The target is a DUF433 domain-containing protein from Hyphomicrobiales.

Target sequence: MGVDDVLSQDAAIMSGAVVFRGTRVPVSALFAYLGAGDSLDEFLLDFPTVEREQAETAIRLAGEDLERLVDKRAA

Starting antibody Fv, numbered sequentially along each chain: VH: QVQLQQSGAELARPGASVKLSCKASGYVSKSYNINWVKQRTGQGLEWIGEILPYIGEIYYNEKFKGKATLTADKSSSTAYMQLSSLTSEDSAVYFCTRFNPIEPSNPDDPEYWGQGTLVTVSA VL: QAVVTQESALTTSPGETVTLTCRSSTGAVDADHFVNWVQEKPDHLFTGLIGGTSNRVPGVPARFSGSLIGDKAALTITGAQTEDEAIYFCALLAGIGLVFGGGTKLTVL

The two are predicted to dock like this:
């Protein structure tokens, strides 16, 4: 499941923020919650339009991208 | 149930600044924002801007950029609006309102209004 | 940019059904506008009525309902009461911010 399956961007939605596909919820909101020590369950309760699978996929993709950023610097 | 308590009336001279506060009490979703709205007598309502305190985002109506500065204190659930370089055109009642632009249909996060703060600018 | 238009004034009688409308200069008002309705009573007492086009705010009487009718948003008061005499504003979500209509003065005689 790739980024285009779980995220989208439209200038008419949240001023063009990257959001979970089919929602108005910025992906940054997930990481603001997790970074503050909140649980994924708490995030999903506050943003009920986001499906659990979307959020879990976004977390996995973010971790993979961080690893790729380190690999790029070493190259 | 959410209550929005705004600070008291302000009397200021032209060129001064004032800082208004809006304290939320009761259950408040972390996804909420605080909007600020201006009502001048006979002129309807104008949206000034909004702050999403937990996410850390701030948006302004272009008309109020440079006039209004929005801040928030997450620990006290208080939002602030500073109005700078005051003129007689800034004399109005200013409201904070809760509106959730991210989950705007969420029935658990309804719109509430503060009681308003009168700002009077006179020489 | 978007101009939101409401009837300037409407008159009704106790027990009657009255419908207030809200239209946008940019096109049809639809579910993606997430229309809010707010009531203003003297002195500057604002009460949210409807959010998300049709969701009644807790504590708001059941006689208030929000909907989309044709290309407009509507606030319907089924069985108007004398205490419903007030000014009613609609607001549309435009991107991230709100655009308010000019308000409808409802008189209940």
């Amino acid at each position: 499941m790739g980024v285009d399956d779980v995220l989208s961007q439209d200038a008419a939605i949240m001023s063009g923020a990257v959001v979970f596909r089919g929602t108005r919820v910025p992906v940054s909101a997930l990481f603001a919650y997790l970074g503050a020590g909140d649980s994924l369950d708490e995030f999903l309760l506050d943003f009920p339009t986001v499906e659990r699978e979307q959020a879990e996929t976004a977390i996995r993709l973010a971790g993979e991208d961080l690893e790729r950023l380190v690999d790029k610097r070493a190259a | 149930q959410v209550q929005l308590q705004q600070s008291g009336a302000e009397l200021a001279r032209p060129g001064a600044s004032v800082k208004l506060s809006c304290k939320a009490s009761g259950y408040v979703s972390k996804s909420y924002n605080i909007n600020w709205v201006k009502q001048r007598t006979g002129q309807g309502l104008e949206w000034i801007g909004e702050i999403l305190p937990y996410i850390g985002e701030i948006y302004y109506n272009e008309k109020f950029k440079g006039k209004a500065t929005l801040t928030a204190d997450k620990s006290s659930s208080t939002a602030y609006m500073q109005l700078s370089s005051l003129t007689s055109e800034d004399s109005a009642v200013y409201f904070c309102t809760r509106f959730n632009p991210i989950e705007p249909s969420n029935p658990d996060d309804p719109e509430y209004w503060g009681q308003g703060t009168l700002v009077t600018v006179s020489a | 940019q978007a101009v939101v238009t409401q009837e300037s004034a409407l008159t009704t009688s106790p027990g009657e059904t009255v419908t207030l409308t809200c239209r946008s200069s940019t096109g049809a008002v639809d579910a993606d506008h997430f229309v809010n309705w707010v009531q203003e009573k003297p002195d500057h007492l604002f009460t949210g009525l409807i959010g998300g086009t049709s969701n009644r705010v807790p504590g708001v009487p059941a006689r208030f309902s929000g909907s989309l009718i044709g290309d407009k948003a509507a606030l319907t008061i089924t069985g108007a009461q004398t205490e419903d005499e007030a000014i009613y504003f609609c607001a549309l979500l435009a991107g991230i911010g709100l655009v308010f209509g000019g308000g409808t003065k409802l008189t209940v005689l």

All structures and binding effects described here are computed predictions, not experimental measurements.

## Candidate 1: VH Y54T, VL L93Y and VL G95Q

VH Tyr54, in CDR-H2, packs against target Tyr33 and hydrogen-bonds to Asp38. In CDR-L3, VL Leu93 rests on target Arg24, which also hydrogen-bonds to the VL Gly95 backbone. With VH Y54T, VL L93Y and VL G95Q together, predicted affinity falls sharply. No reliable bound structure emerges, and no single change can be blamed. The starting design remains the current lead.

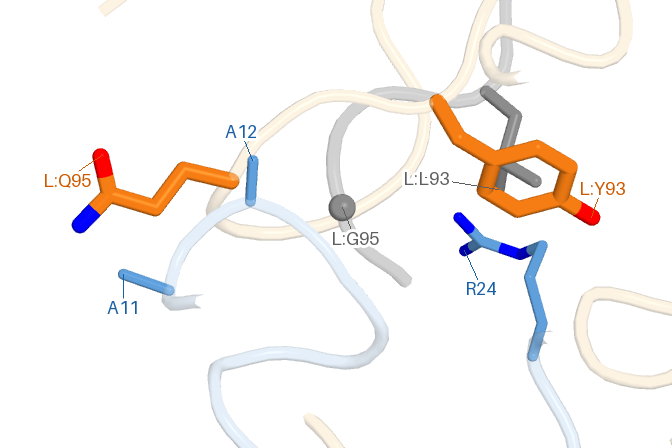
VL G95Q and L93Y near target Ala11, Ala12 and Arg24, with old side chains gray, new ones orange and target residues blue. Here and below, any dashes link polar atoms that lie close in one sampled model; the text follows the consensus of the predictions, so the two can differ.

## Candidate 2: VH Y59T

VH Tyr59, in CDR-H2, only grazes target Ser15. In the presence of Y59T, modelled binding appears diminished, and the change is dropped. Threonine grazes Ser15 too, and VH Pro101 gains contact with target Met14, so the contacts do not explain the loss.

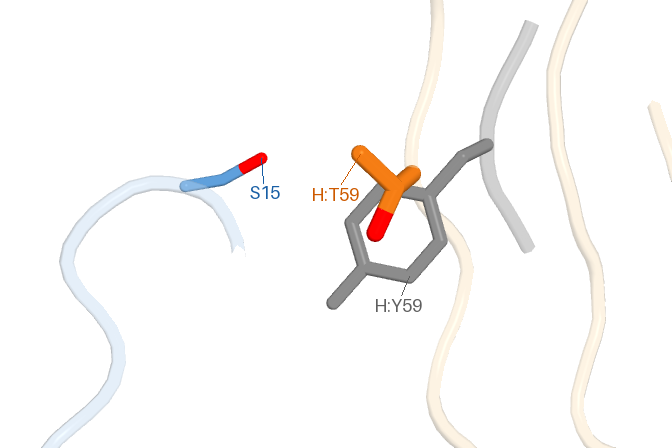
VH Y59T beside target Ser15.

## Candidate 3: VH Y27T

VH Tyr27, in CDR-H1, has no lasting contact with the target. One would expect the Y27T variant to bind about as tightly as the current lead, which is retained. Threonine also stays clear of the target, suggesting that the ring contributes little, although VH Pro101 again meets target Met14.

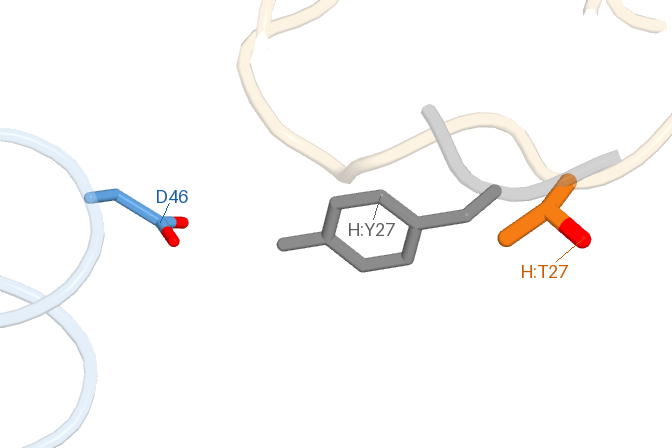
VH Y27T with target Asp46.

## Candidate 4: VH P104D

VH Pro104, in CDR-H3, lies against target Arg24. P104D lowers predicted affinity steeply and is discarded. The complex cannot be modelled with confidence. Aspartate could in principle pair with arginine, but proline's packing surface and its restraint on the loop backbone probably matter more.

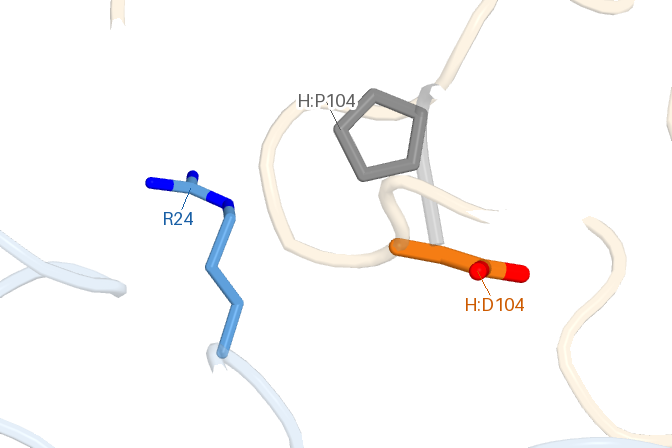
VH P104D near target Arg24, with the variant laid onto the earlier design's pose.

## Candidate 5: VH Y27S

Y27S replaces the non-contacting VH Tyr27 with a still smaller polar residue. Computed binding appears essentially unaffected, and the current lead stands. As with threonine, serine forms no stable target contact and VH Pro101 touches target Met14. Side-chain size seems unimportant here.

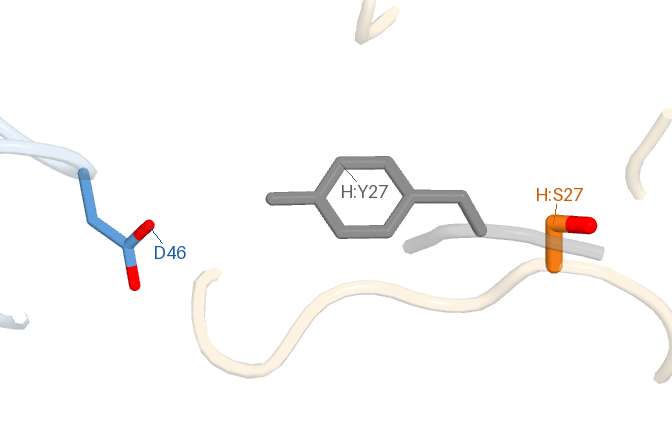
VH Y27S with target Asp46.

## Candidate 6: VH K30R

VH Lys30, in CDR-H1, packs against target Tyr33 and Asp38 and forms salt bridges with Asp38 and Glu42. The K30R variant is expected to bind about as tightly as the current lead and is not adopted. Arginine keeps these interactions, packs against Glu42 and adds a bridge to target Asp46. Either positive residue seems to satisfy this acidic patch, perhaps because the extra bridge barely repays the cost of displacing water.

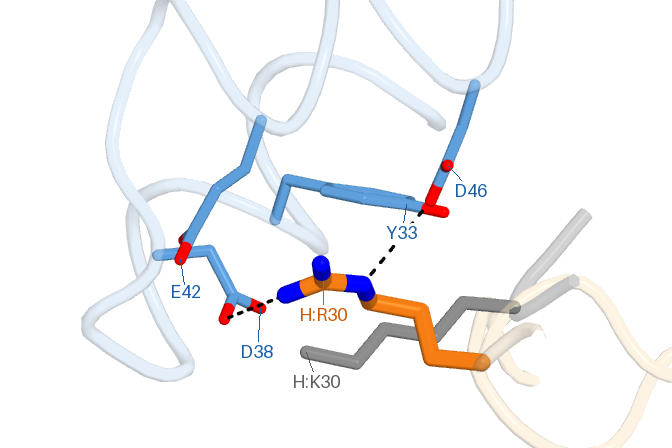
VH K30R among target Tyr33, Asp38, Glu42 and Asp46.

## Candidate 7: VH Y27F, Y59R and E103Y

VH Tyr27 lies off the interface, and VH Tyr59 brushes target Ser15. VH Glu103, in CDR-H3, packs against target Phe47, Pro48 and Thr49, hydrogen-bonding to both the backbone and side chain of Thr49. When Y27F, Y59R and E103Y are combined, predicted affinity falls, and the set is rejected.

VH Phe27 stays uninvolved, VH Arg59 reaches target Met14, and VH Tyr103 retains only Phe47. Also lost are the VH Pro101 backbone bond to target Arg24 and the packing of VH Lys30 on target Tyr33 and VH Ile102 on target Pro26. A displaced CDR-H3 is a plausible cause, but the changes cannot be separated.

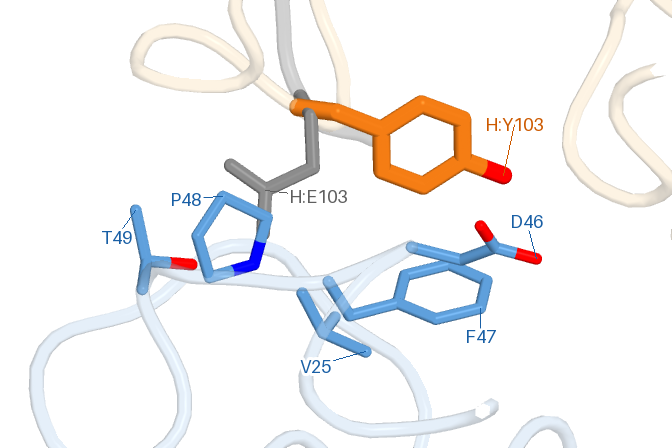
VH E103Y with target Val25, Asp46, Phe47, Pro48 and Thr49.

## Candidate 8: VH L52Y

VH Leu52, in CDR-H2, makes no persistent target contact. In the presence of L52Y, modelled binding appears enhanced, and this candidate becomes the current lead. Tyrosine packs against target Met14, while VH Ile55 gains contact with target Tyr33. The longer aromatic side chain probably fills space that leucine leaves open, and such rings pair well with methionine.

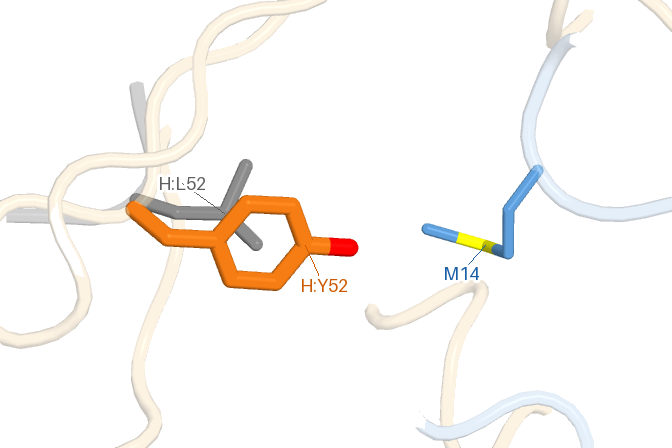
VH L52Y beside target Met14.

## Candidate 9: VH I55L

VH Ile55, in CDR-H2, now rests on Ala29, Ala32 and Tyr33 of a target helix. One would expect the I55L variant to bind about as tightly as the current lead, which stays in place. Leucine keeps Ala29 and Tyr33 but releases Ala32. This nonpolar surface seems to accept either branching pattern.

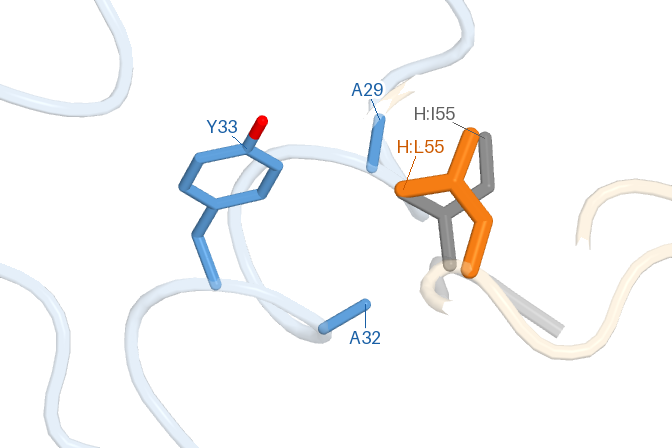
VH I55L against target Ala29, Ala32 and Tyr33.

## Candidate 10: VL I96N

VL Ile96, in CDR-L3, just skims target Ser15 in the current lead. With I96N, predicted affinity holds steady, and the change is set aside. Asparagine's contact with Ser15 is equally marginal, which may explain why polarity makes so little difference.

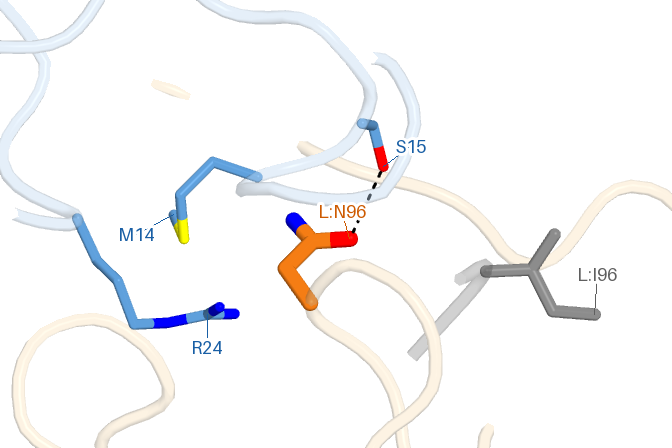
VL I96N near target Met14, Ser15 and Arg24, with the old binder laid onto the new pose.

## Candidate 11: VH E103V

In the current lead, VH Glu103 packs against target Pro48. In the presence of E103V, computed binding appears diminished, so glutamate stays. Valine contacts target Val25, Pro26 and Phe47 instead, VH Glu57 meets Pro26, and VH Ile102 loses Val25. Like tyrosine earlier, valine leaves Pro48, suggesting that glutamate's flexible, polar reach suits this target loop better than added hydrophobicity.

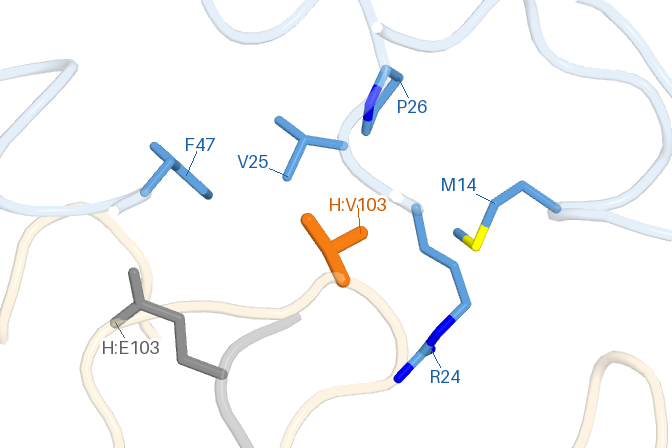
VH E103V with target Met14, Arg24, Val25, Pro26 and Phe47, with the old binder laid onto the new pose.

## Candidate 12: VH Y54E

VH Tyr54 packs against target Tyr33 and Asp38 and hydrogen-bonds to the latter. The Y54E variant is expected to bind more weakly than the current lead and is not kept. Glutamate holds no steady target contact, and VH Lys30 gains packing on Asp38 but loses its salt bridge to target Glu42. A negative charge is probably unwelcome beside this acidic patch.

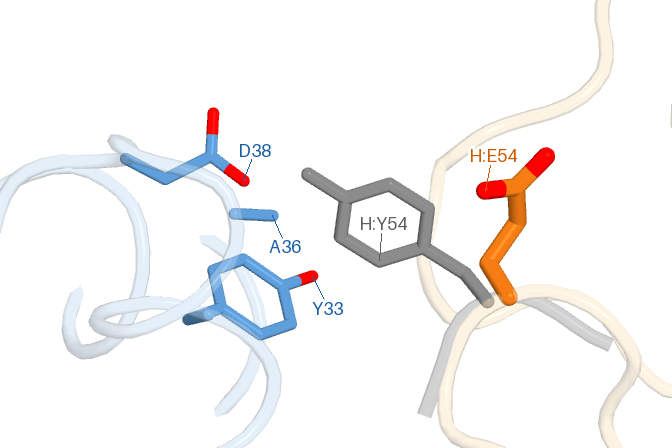
VH Y54E near target Tyr33, Ala36 and Asp38.

## Candidate 13: VH Y54S

Y54S replaces the same VH tyrosine, which spans target Tyr33 and Asp38, with a small neutral residue. Predicted affinity holds roughly steady, leaving the current lead unchanged. Serine keeps only Tyr33, and VH Ile55 loses target Ala32. However, VH Ser29 hydrogen-bonds to target Asp46, VH Ser31 packs against it, and VH Tyr52 reaches target Phe47. These gains may compensate, and they suggest that glutamate's penalty reflects charge more than loss of the ring.

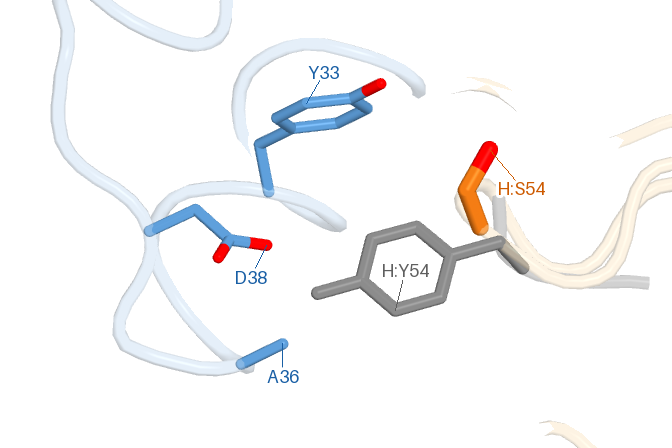
VH Y54S near target Tyr33, Ala36 and Asp38.

## Candidate 14: VH S31A, VH I55L and VL I96N

VH Ser31, in CDR-H1, touches target Phe47, VH Ile55 covers target Ala29, Ala32 and Tyr33, and VL Ile96 skims target Ser15. In the presence of VH S31A, VH I55L and VL I96N, modelled binding appears enhanced, and all three enter the current lead.

VH Ala31 packs against both Tyr33 and Phe47, and VH Leu55 keeps Ala29 and Tyr33. VL Asn96 packs on target Met14 and hydrogen-bonds to Ser15, while VH Tyr54 loses its packing on target Asp38. A methyl group plausibly suits the two aromatic rings, and the other changes were each neutral alone. However, S31A is never tested alone, so the gain may require the combination.

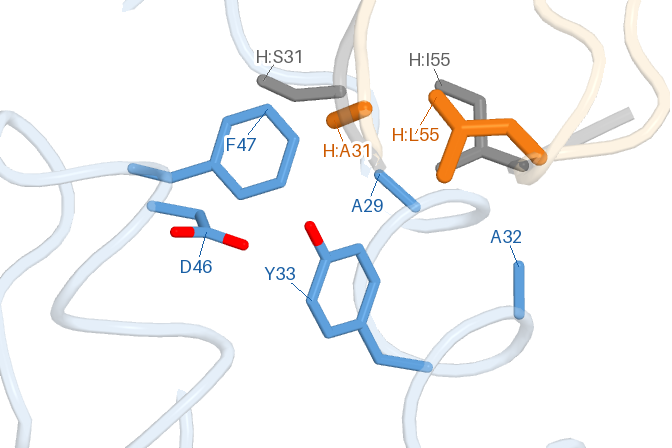
VH I55L and S31A with target Ala29, Ala32, Tyr33, Asp46 and Phe47.

## Candidate 15: VH E57K

VH Glu57, in CDR-H2, hydrogen-bonds to target Ser28. One would expect the E57K variant to bind about as tightly as the current lead, so glutamate is retained. Lysine only brushes Ser28, implying that neither the bond nor the sign of the charge counts for much.

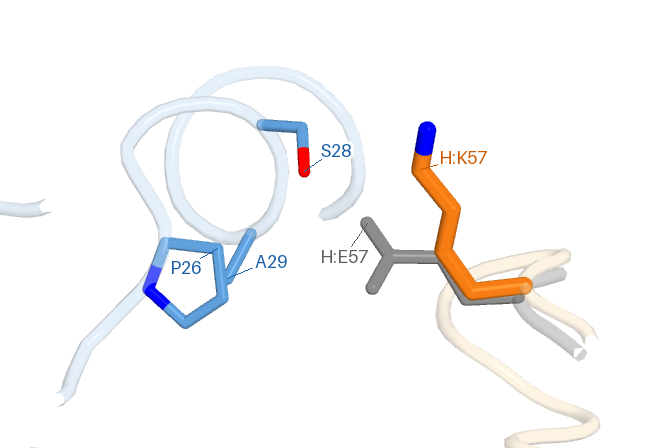
VH E57K near target Pro26, Ser28 and Ala29.

## Candidate 16: VH I102M

VH Ile102, in CDR-H3, sits among target Met14, Val25, Pro26 and Phe47. With I102M, predicted affinity rises, giving a new current lead. Methionine keeps all but Val25. The VH Ala31 backbone now hydrogen-bonds to target Tyr33, VH Tyr54 regains packing on target Asp38, and VH Lys30 shifts its packing from Tyr33 to Asp38. The flexible, unbranched side chain may fit this hydrophobic cluster in a way that lets neighboring loops settle better.

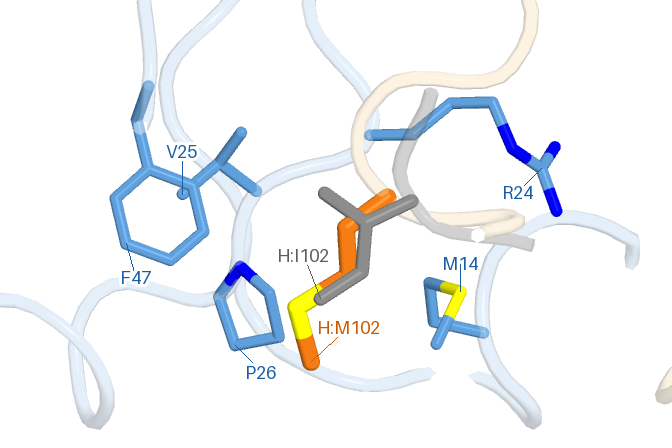
VH I102M among target Met14, Arg24, Val25, Pro26 and Phe47.

## Candidate 17: VH P104Y

VH Pro104 still lies against target Arg24. In the presence of P104Y, computed binding appears greatly diminished, and proline is kept. Tyrosine finds no stable target contact. VH Lys30 regains target Tyr33, but the VH Ala31 bond to Tyr33 disappears, as does the packing of VH Tyr54 on target Asp38 and VH Glu103 on target Phe47. Since both an acidic and an aromatic replacement fare badly, proline probably helps hold CDR-H3 in shape.

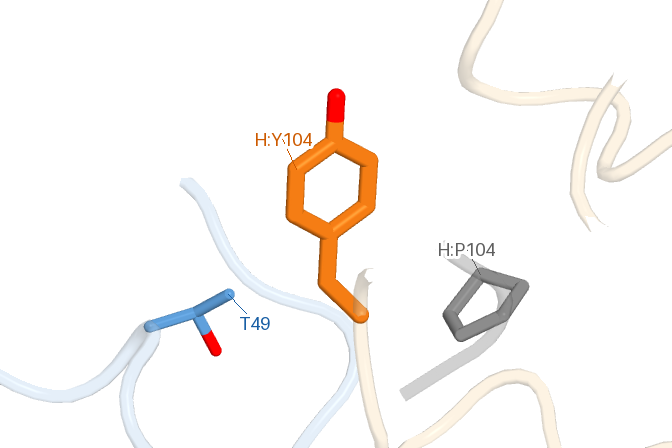
VH P104Y with target Thr49, with the old binder laid onto the new pose.

## The final design and what the predictions favor

Candidate 16 is the best design overall, carrying VH S31A, L52Y, I55L and I102M and VL I96N. It has a confidently modelled interface and is predicted to bind far more tightly than the starting design.

Final sequence: VH: QVQLQQSGAELARPGASVKLSCKASGYVSKAYNINWVKQRTGQGLEWIGEIYPYLGEIYYNEKFKGKATLTADKSSSTAYMQLSSLTSEDSAVYFCTRFNPMEPSNPDDPEYWGQGTLVTVSA VL: QAVVTQESALTTSPGETVTLTCRSSTGAVDADHFVNWVQEKPDHLFTGLIGGTSNRVPGVPARFSGSLIGDKAALTITGAQTEDEAIYFCALLAGNGLVFGGGTKLTVL

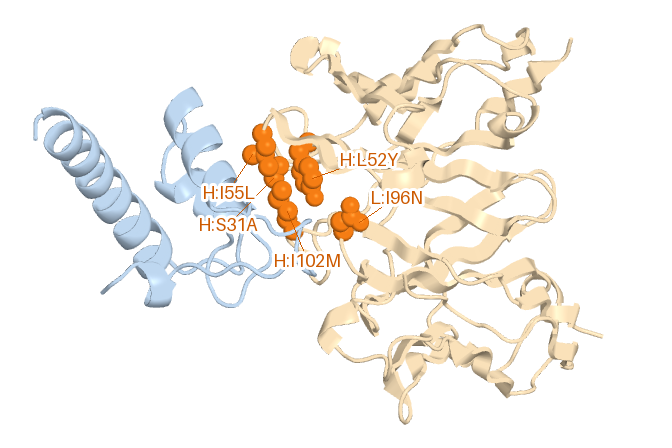
The final complex, with the target pale blue, the binder pale orange and side chains that differ from the start shown as orange spheres.

The predictions favor an interface centered on CDR-H3. Methionine is preferred to isoleucine at VH 102, against target Met14, Pro26 and Phe47, and glutamate at VH 103 reaches Pro48 and Thr49. Target Arg24 is held by VH Pro104, the VH Pro101 backbone, and VL Phe34 and Leu93.

Along the target's helical face, the models favor a positive residue at VH 30 for Asp38 and Glu42, a small one at VH 31 beside Tyr33 and Phe47, and an aliphatic one at VH 55. VH 54 accepts tyrosine or serine. Tyrosine is favored at VH 59, by target Met14 and Ser15, and at VH 52, although the latter's Met14 contact is not evident in the final model. VH 27, VH 57 and VL 96 tolerate the single changes tried.

The predictions argue against replacing VH Pro104, placing a negative charge at VH 54, shrinking VH Tyr59 to threonine, or making VH 103 hydrophobic. Added contacts alone do not ensure better predicted binding.